# Reading the interface of a minibinder against an ABM domain

The target is an ABM domain-containing protein from an Acidimicrobiaceae bacterium, possibly one domain of the full protein.

Target sequence: MIVLAGNITFDPERSDDMLAAVATVVEATRAEEGCLEYVIAADPLIAGQLNLFERWESDEHLGAHQKADHSRIFQRALGDCGMSGVSIERYDGASVTKLL

The site runs from a helical stretch, including Gln66, Lys67, Arg72, Gln75, Arg76, Leu78, Gly79 and Asp80, through Met83 in a loop, to a strand carrying Ser84, Gly85 and Val86. An 84-residue minibinder faces it with its first two helices.

Starting binder: GDDDDDEDDIEYFLREMRHYIRELREFRENNPDPPRNPDGPLDEEYRRLRSVAAFYFFFFHNQFADSDHPEVREAYRELLEALQ

Here is the predicted structure of the unmutated complex.
Amino acid sequence: MIVLAGNITFDPERSDDMLAAVATVVEATRAEEGCLEYVIAADPLIAGQLNLFERWESDEHLGAHQKADHSRIFQRALGDCGMSGVSIERYDGASVTKLL
Amino acid sequence: GDDDDDEDDIEYFLREMRHYIRELREFRENNPDPPRNPDGPLDEEYRRLRSVAAFYFFFFHNQFADSDHPEVREAYRELLEALQ
Repeated sequence: MIVLAGNITFDPERSDDMLAAVATVVEATRAEEGCLEYVIAADPLIAGQLNLFERWESDEHLGAHQKADHSRIFQRALGDCGMSGVSIERYDGASVTKLL
Repeated sequence: GDDDDDEDDIEYFLREMRHYIRELREFRENNPDPPRNPDGPLDEEYRRLRSVAAFYFFFFHNQFADSDHPEVREAYRELLEALQ
């Protein structure tokens, strides 16, 4: 199981276009095999920041996602919306305990 | 898919990669000494610039590493060198 977590910054004047692209990629990605969790959300305090949280069954499933057409389309939308910073970390071998 | 769609995407990403190659090279030319304050504004600007460049490198590798387009292979090599 693989966890990705982090943030991406973009031009806050492009927020409407950015969030439309986010909705599209989230919908397509959640339909993928091996996608356990996929969240991209605007930060409630920092204009122009997207917060990301993803869980994938395997490296093969994550690799297929990164090669998908909807991932390429989203990457292009990030550039079009003035992507200015990326901080994404990968976590391997994490245990999951459901608290609620 | 459609050859025209693939070519448009290749041209788009080549333009973005060349932009970041230029920005990284210019930053290094204007800042030949290492930053003395790792938490200062120059370090933060460089880290952000490099983070976007690294994201394009990572994504481009995953999408286009097997491309036989000469300009794609050259931009890939240049970006890898600029990230050093």

All structures and binding outcomes here come from computer prediction, and none is a laboratory measurement. Edits are always in the binder, and each mutant is compared with the parent sequence, the best design up to that point.

## 1. Y12M and F13H

Both edits fall in the first helix. Binder Tyr12 lies against target Arg76, hydrogen-bonding to its backbone and to both backbone and side chain of Asp80. Phe13 rests on the target's Arg72, Gln75 and Arg76.

The mutant is a far poorer predicted binder and cannot be placed reliably on the target. Methionine lacks tyrosine's hydroxyl, and histidine is smaller and more polar than phenylalanine; either change could be responsible.

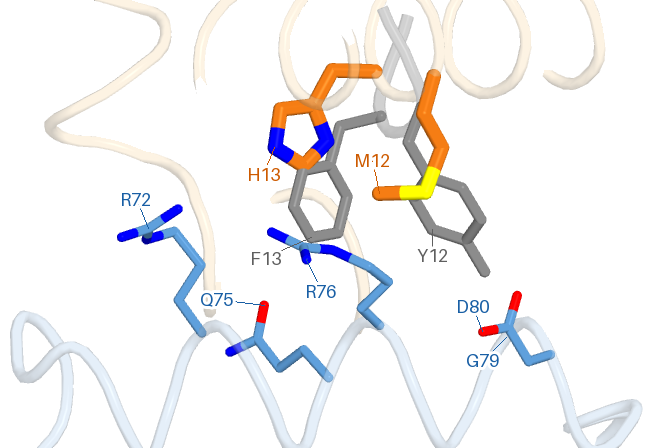
Y12M and F13H near target Arg72, Gln75, Arg76 and Asp80, with old side chains gray, new ones orange and target residues blue. These views use one predicted model apiece and draw its polar contacts as dashes; the text counts only contacts that most of the models share.

## 2. Y12E

Here Tyr12 alone changes, putting a carboxylate in place of the ring that meets target Arg76 and Asp80.

Predicted binding is much weaker, again without a dependable pose. Glutamate might seem a good partner for arginine, but it probably gives up the ring's packing and brings negative charge toward Asp80.

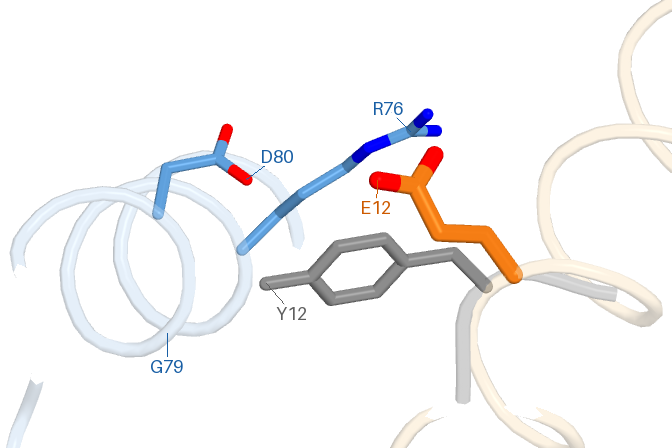
Y12E, laid onto the parent's pose, beside target Arg76, Gly79 and Asp80.

## 3. N62I

Asn62, in the binder's second helix, hydrogen-bonds to target Gln66. Isoleucine is nonpolar and branched.

This mutant is predicted to bind more tightly and becomes the parent sequence. Ile62 packs against Gln66 and Lys67, while binder Phe59 takes over from Phe58 in touching Gln66. Long polar side chains have hydrocarbon stems, and covering these plausibly repays the loss of a hydrogen bond.

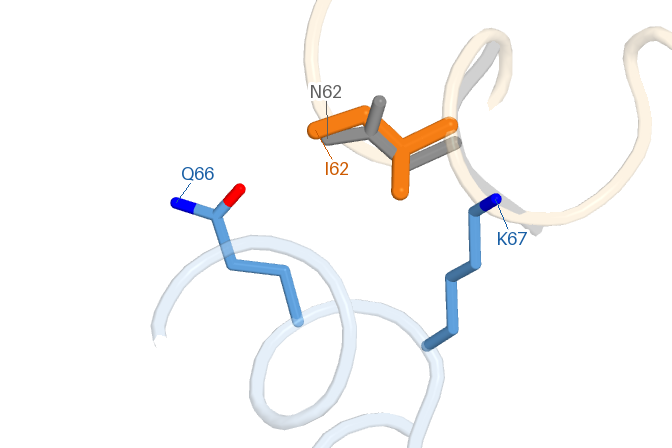
N62I with target Gln66 and Lys67.

## 4. F55S

Binder Phe55, also in the second helix, reaches target Gln75, Leu78, Met83 and Val86. Serine is small and polar.

The result is a poorer predicted binder. Ser55 touches only Val86, so it likely leaves this largely hydrophobic patch underfilled.

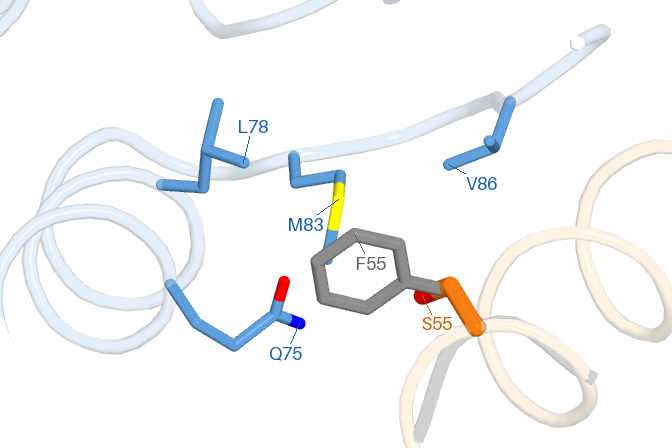
F55S with target Gln75, Leu78, Met83 and Val86.

## 5. V52L and Q63T

Binder Val52 lies over target Met83, Ser84 and Gly85. Gln63 hydrogen-bonds to the backbone of target Gln66 and leans on Arg72.

Together the edits are predicted to weaken binding. Leu52 meets the same residues as valine, while Thr63 keeps Arg72 but loses the hydrogen bond. That loss may matter, although binder Arg48 gains a bond to the target's Ser84 backbone and neither edit is isolated.

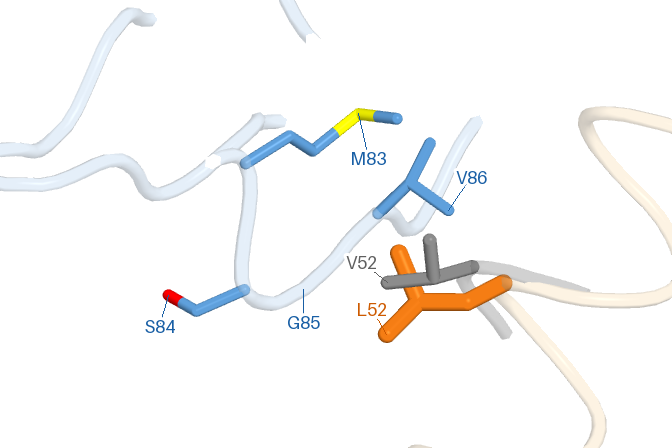
V52L with target Met83, Ser84, Gly85 and Val86.

## 6. Y12Q and Q63Y

This mutant exchanges two residue types. In the parent sequence, Tyr12 packs against target Arg76 and bonds to its backbone, and Gln63 contacts target Gln66 and Arg72.

It is predicted to bind far more weakly, and no trustworthy complex emerges. Every replacement of Tyr12 so far has ended this way, which points to the missing ring, though Tyr63 may contribute.

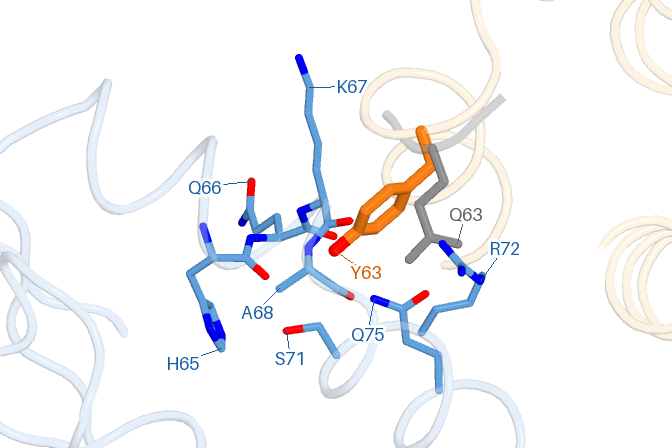
Q63Y, laid onto the parent's pose, near target Gln66, Lys67, Arg72 and Gln75.

## 7. D9Y and F55L

Asp9, in the binder's first helix, forms salt bridges with target Arg72 and Arg76. Phe55 covers the patch around target Leu78.

The pair gives a much poorer predicted binder. Tyr9 still touches Arg72 and hydrogen-bonds to Gln75, but the salt bridges vanish, and Leu55 reaches only Met83 and Val86. Binder Phe13 also loses Arg72 and Gln75, and binder Arg15 comes near the like charge of Arg76. Both helices appear to fit less well.

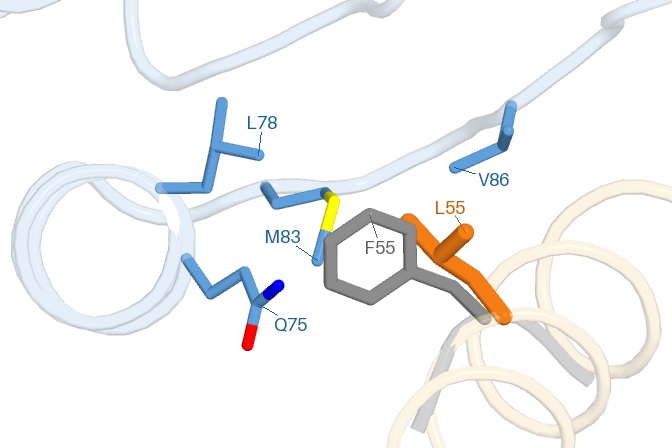
F55L with target Gln75, Leu78, Met83 and Val86.

## 8. F55L

Now leucine is the only change, replacing the ring that spans target Gln75, Leu78, Met83 and Val86.

The mutant is predicted to bind more weakly. Leu55 keeps all those partners except Leu78, which serine also misses, so reach seems to matter as well as hydrophobicity. The drop is smaller than with D9Y included, suggesting that losing Asp9 carries its own cost.

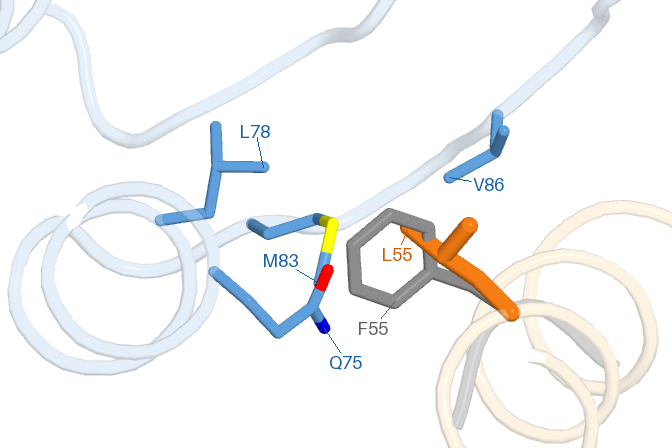
F55L alone, among target Gln75, Leu78, Met83 and Val86.

## 9. E16R and Q63H

Glu16, in the binder's first helix, has no lasting target contact. Gln63 meets the target's Gln66 backbone and Arg72.

This is a better predicted binder, and both edits pass into the parent sequence. His63 packs against Lys67 and Arg72 and hydrogen-bonds to Gln75. Arg16 finds no steady partner here, while binder Arg48 bonds to target Thr9 and Phe58 regains Gln66. Histidine's contacts offer one explanation, but the charge reversal could also help.

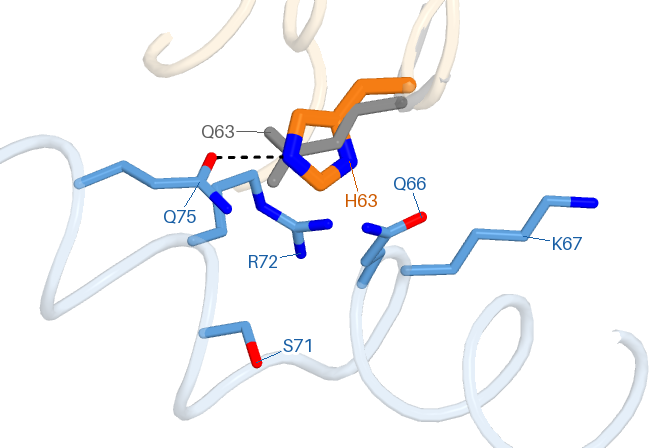
Q63H with target Gln66, Lys67, Arg72 and Gln75.

## 10. Y56F and F59Q

In the second helix, binder Tyr56 touches target Met83, and Phe59 lies across Gln66 and Gln75.

A poorer predicted binder results. Phe56 retains Met83; Gln59 stays on Gln75 and hydrogen-bonds to it, but lets go of Gln66, as does binder Phe58. Reduced aromatic cover is a plausible cause, though removal of the Tyr56 hydroxyl cannot be excluded.

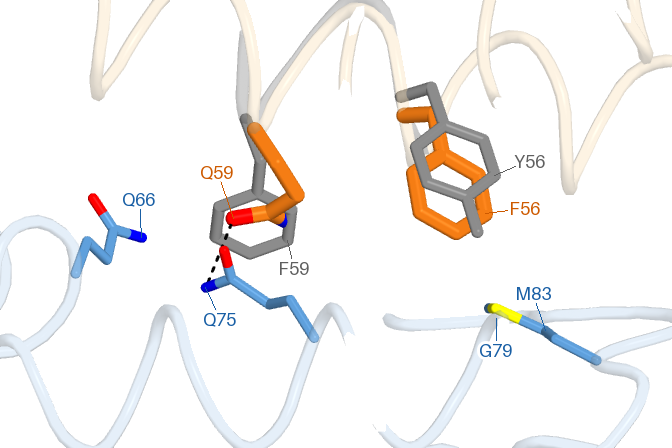
Y56F and F59Q with target Gln66, Gln75, Gly79 and Met83.

## 11. F59E and H63F

Binder Phe59, on target Gln66 and Gln75, becomes acidic. His63, which touches Lys67 and Arg72 and bonds to Gln75, becomes a nonpolar ring.

Predicted binding falls sharply. Glu59 bonds to Gln75 but loses Gln66, and Phe63 packs against Gln66, Lys67, Arg72 and Gln75 without histidine's hydrogen bond. The contacts alone hardly explain so large a drop; partly burying a charge at 59 is one possibility.

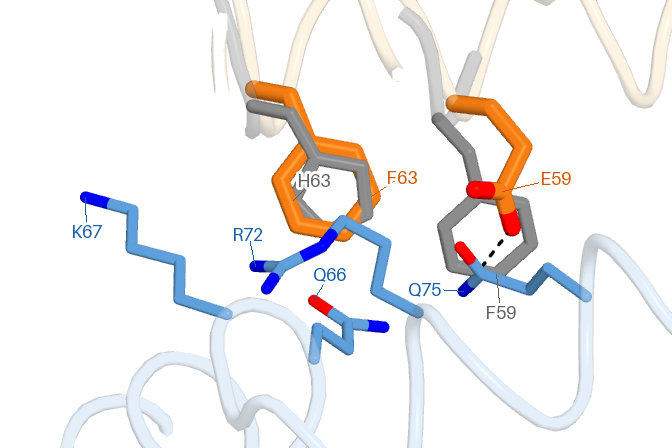
F59E and H63F with target Gln66, Lys67, Arg72 and Gln75.

## 12. D6L and V72S

Asp6, early in the binder's first helix, forms a salt bridge with target Arg72. The binder's own Val72, in its third helix, has no steady target contact.

Predicted binding is essentially unchanged, and the parent sequence stays. Neither new residue engages the target. The Asp6 bridge seems dispensable, perhaps because Asp9 already pairs with that arginine.

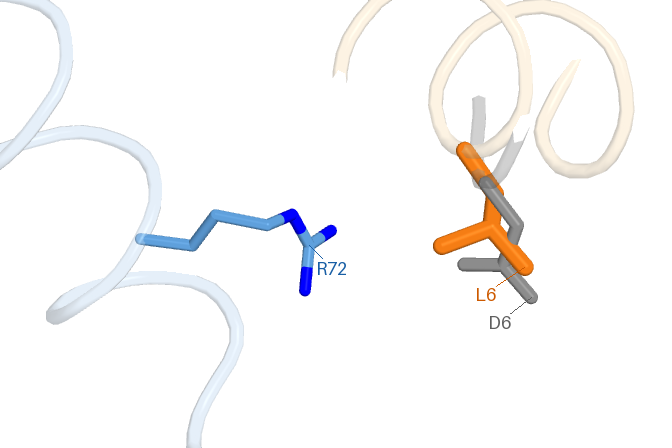
D6L near target Arg72.

## 13. N30E and R50L

Binder Asn30 and Arg50 belong to the first and second helices, and neither holds a contact with the target.

The mutant is predicted to bind about as well as the parent sequence, which is retained. Both replacements also stay clear of the target. Binder Arg48 loses its bond to target Thr9, apparently at little cost.

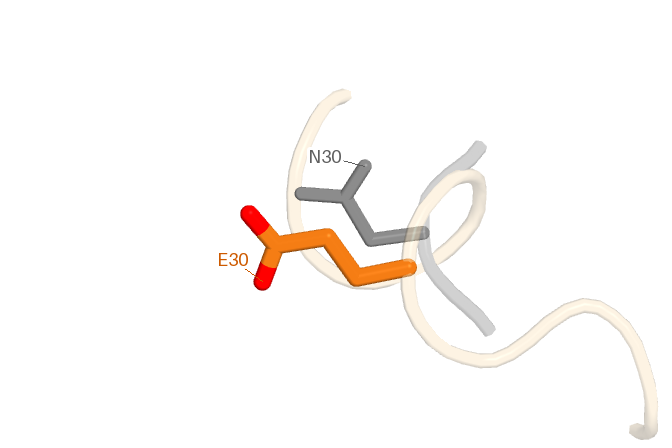
N30E, with no target residue close enough to be drawn.

## 14. H63N

Binder His63, touching target Lys67 and Arg72 and bonded to Gln75, gives way to a smaller amide.

The prediction is a tie, so histidine remains. Asn63 loses Lys67 but preserves the Arg72 contact and the Gln75 bond, and binder Phe64 now touches Arg72. The shared hydrogen bond may matter more than the ring.

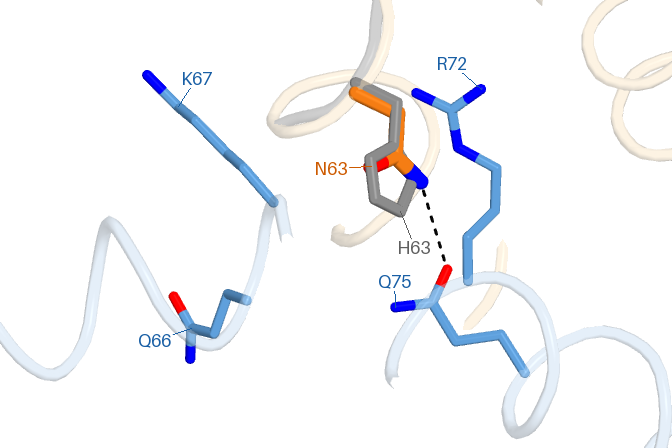
H63N with target Gln66, Lys67, Arg72 and Gln75.

## 15. F58Y and I62Y

Binder Phe58 rests on target Gln66, and Ile62 on Gln66 and Lys67. Both become tyrosine.

This mutant is predicted to bind more weakly. Each tyrosine keeps the old contacts and adds a hydrogen bond to Gln66, so the contacts do not explain the decline. Crowding, or the cost of stripping water from two hydroxyls, might.

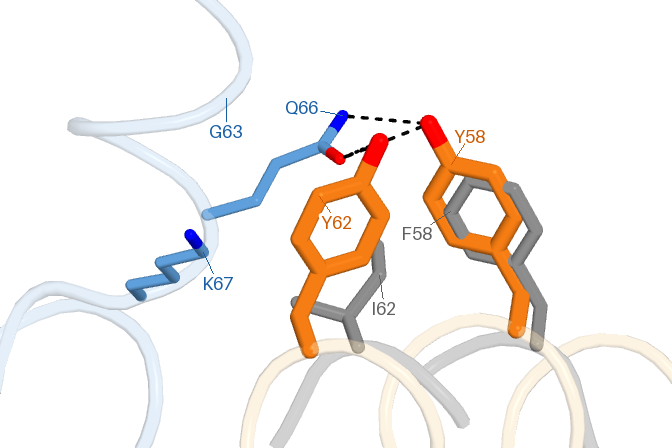
F58Y and I62Y with target Gly63, Gln66 and Lys67.

## 16. D9Q and F58E

Binder Asp9, paired with target Arg72 and Arg76, loses its charge, while Phe58, against target Gln66, gains one.

The outcome is a far poorer predicted binder. Gln9 touches Arg72 without salt bridges, and Glu58 makes no steady contact. Binder His63 loses Arg72 and Gln75, and binder Arg15 again approaches target Arg76. The echo of D9Y suggests that Asp9's charge helps position the binder, although F58E may share the blame.

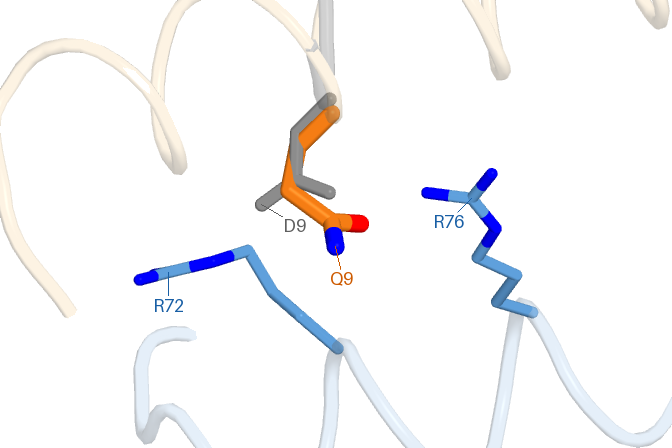
D9Q with target Arg72 and Arg76.

## 17. D6L and Y56W

Binder Asp6 forms its salt bridge with target Arg72, and Tyr56 touches only target Met83.

The mutant is predicted to bind more tightly, and both edits are kept. Leu6 has no steady contact, whereas Trp56 spreads across Gln75, Gly79 and Met83. Glycine has no side chain, which probably leaves room for the larger ring. Binder Asp8 also gains a salt bridge with Arg76, and Tyr12 regains Asp80. Since D6L made little difference alongside V72S, tryptophan is the likelier source of the gain.

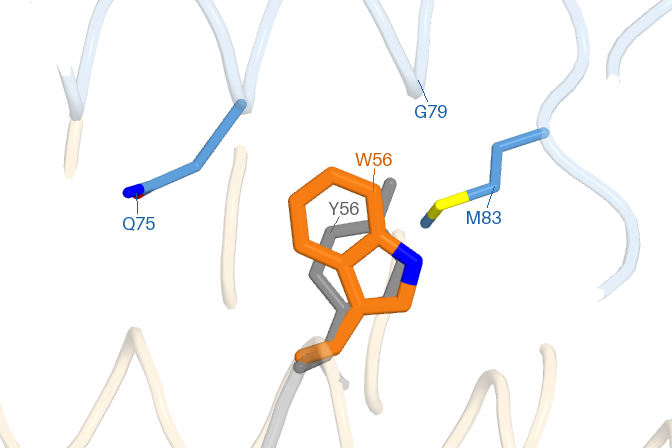
Y56W with target Gln75, Gly79 and Met83.

## What this target wants from a binder

The best design carries D6L, E16R, Y56W, N62I and Q63H. It is a far better predicted binder than the start, with a confidently modelled interface.

Final binder: GDDDDLEDDIEYFLRRMRHYIRELREFRENNPDPPRNPDGPLDEEYRRLRSVAAFWFFFFHIHFADSDHPEVREAYRELLEALQ

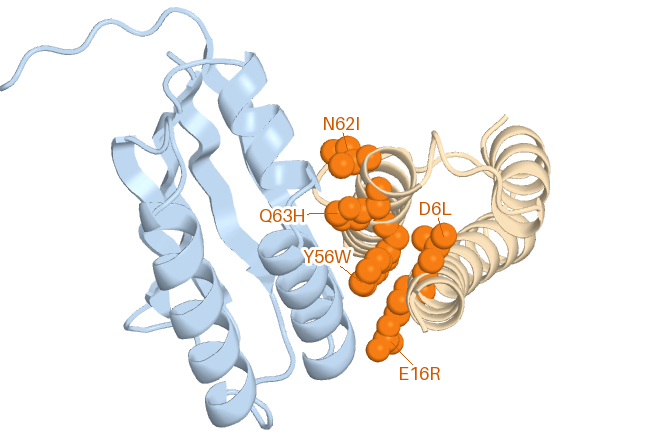
The final complex, with the target pale blue, the binder pale orange and side chains that differ from the start as orange spheres.

On the binder's first helix, the predictions favor an acidic residue at 9, facing target Arg72 and Arg76, and tyrosine at 12, packing on Arg76 and hydrogen-bonding to Asp80. In the final model Phe13 adds packing, Asp8 pairs with Arg76 and Arg16 with Asp80, though none of these is tested alone.

On the second helix, they favor large hydrophobic side chains: phenylalanine at 55 to reach target Leu78, tryptophan at 56 over Gly79 and Met83, and isoleucine at 62 against Gln66 and Lys67. Phenylalanines at 58 and 59 appear worth keeping, on the evidence of paired edits. At 63, histidine and asparagine do about equally well, each bonding to target Gln75.

The predictions argue against replacing Tyr12, neutralizing Asp9, shrinking Phe55, or putting polar or acidic side chains at 58 and 59. An added hydrogen bond is no guarantee of tighter predicted binding here, especially when it comes at the expense of packing.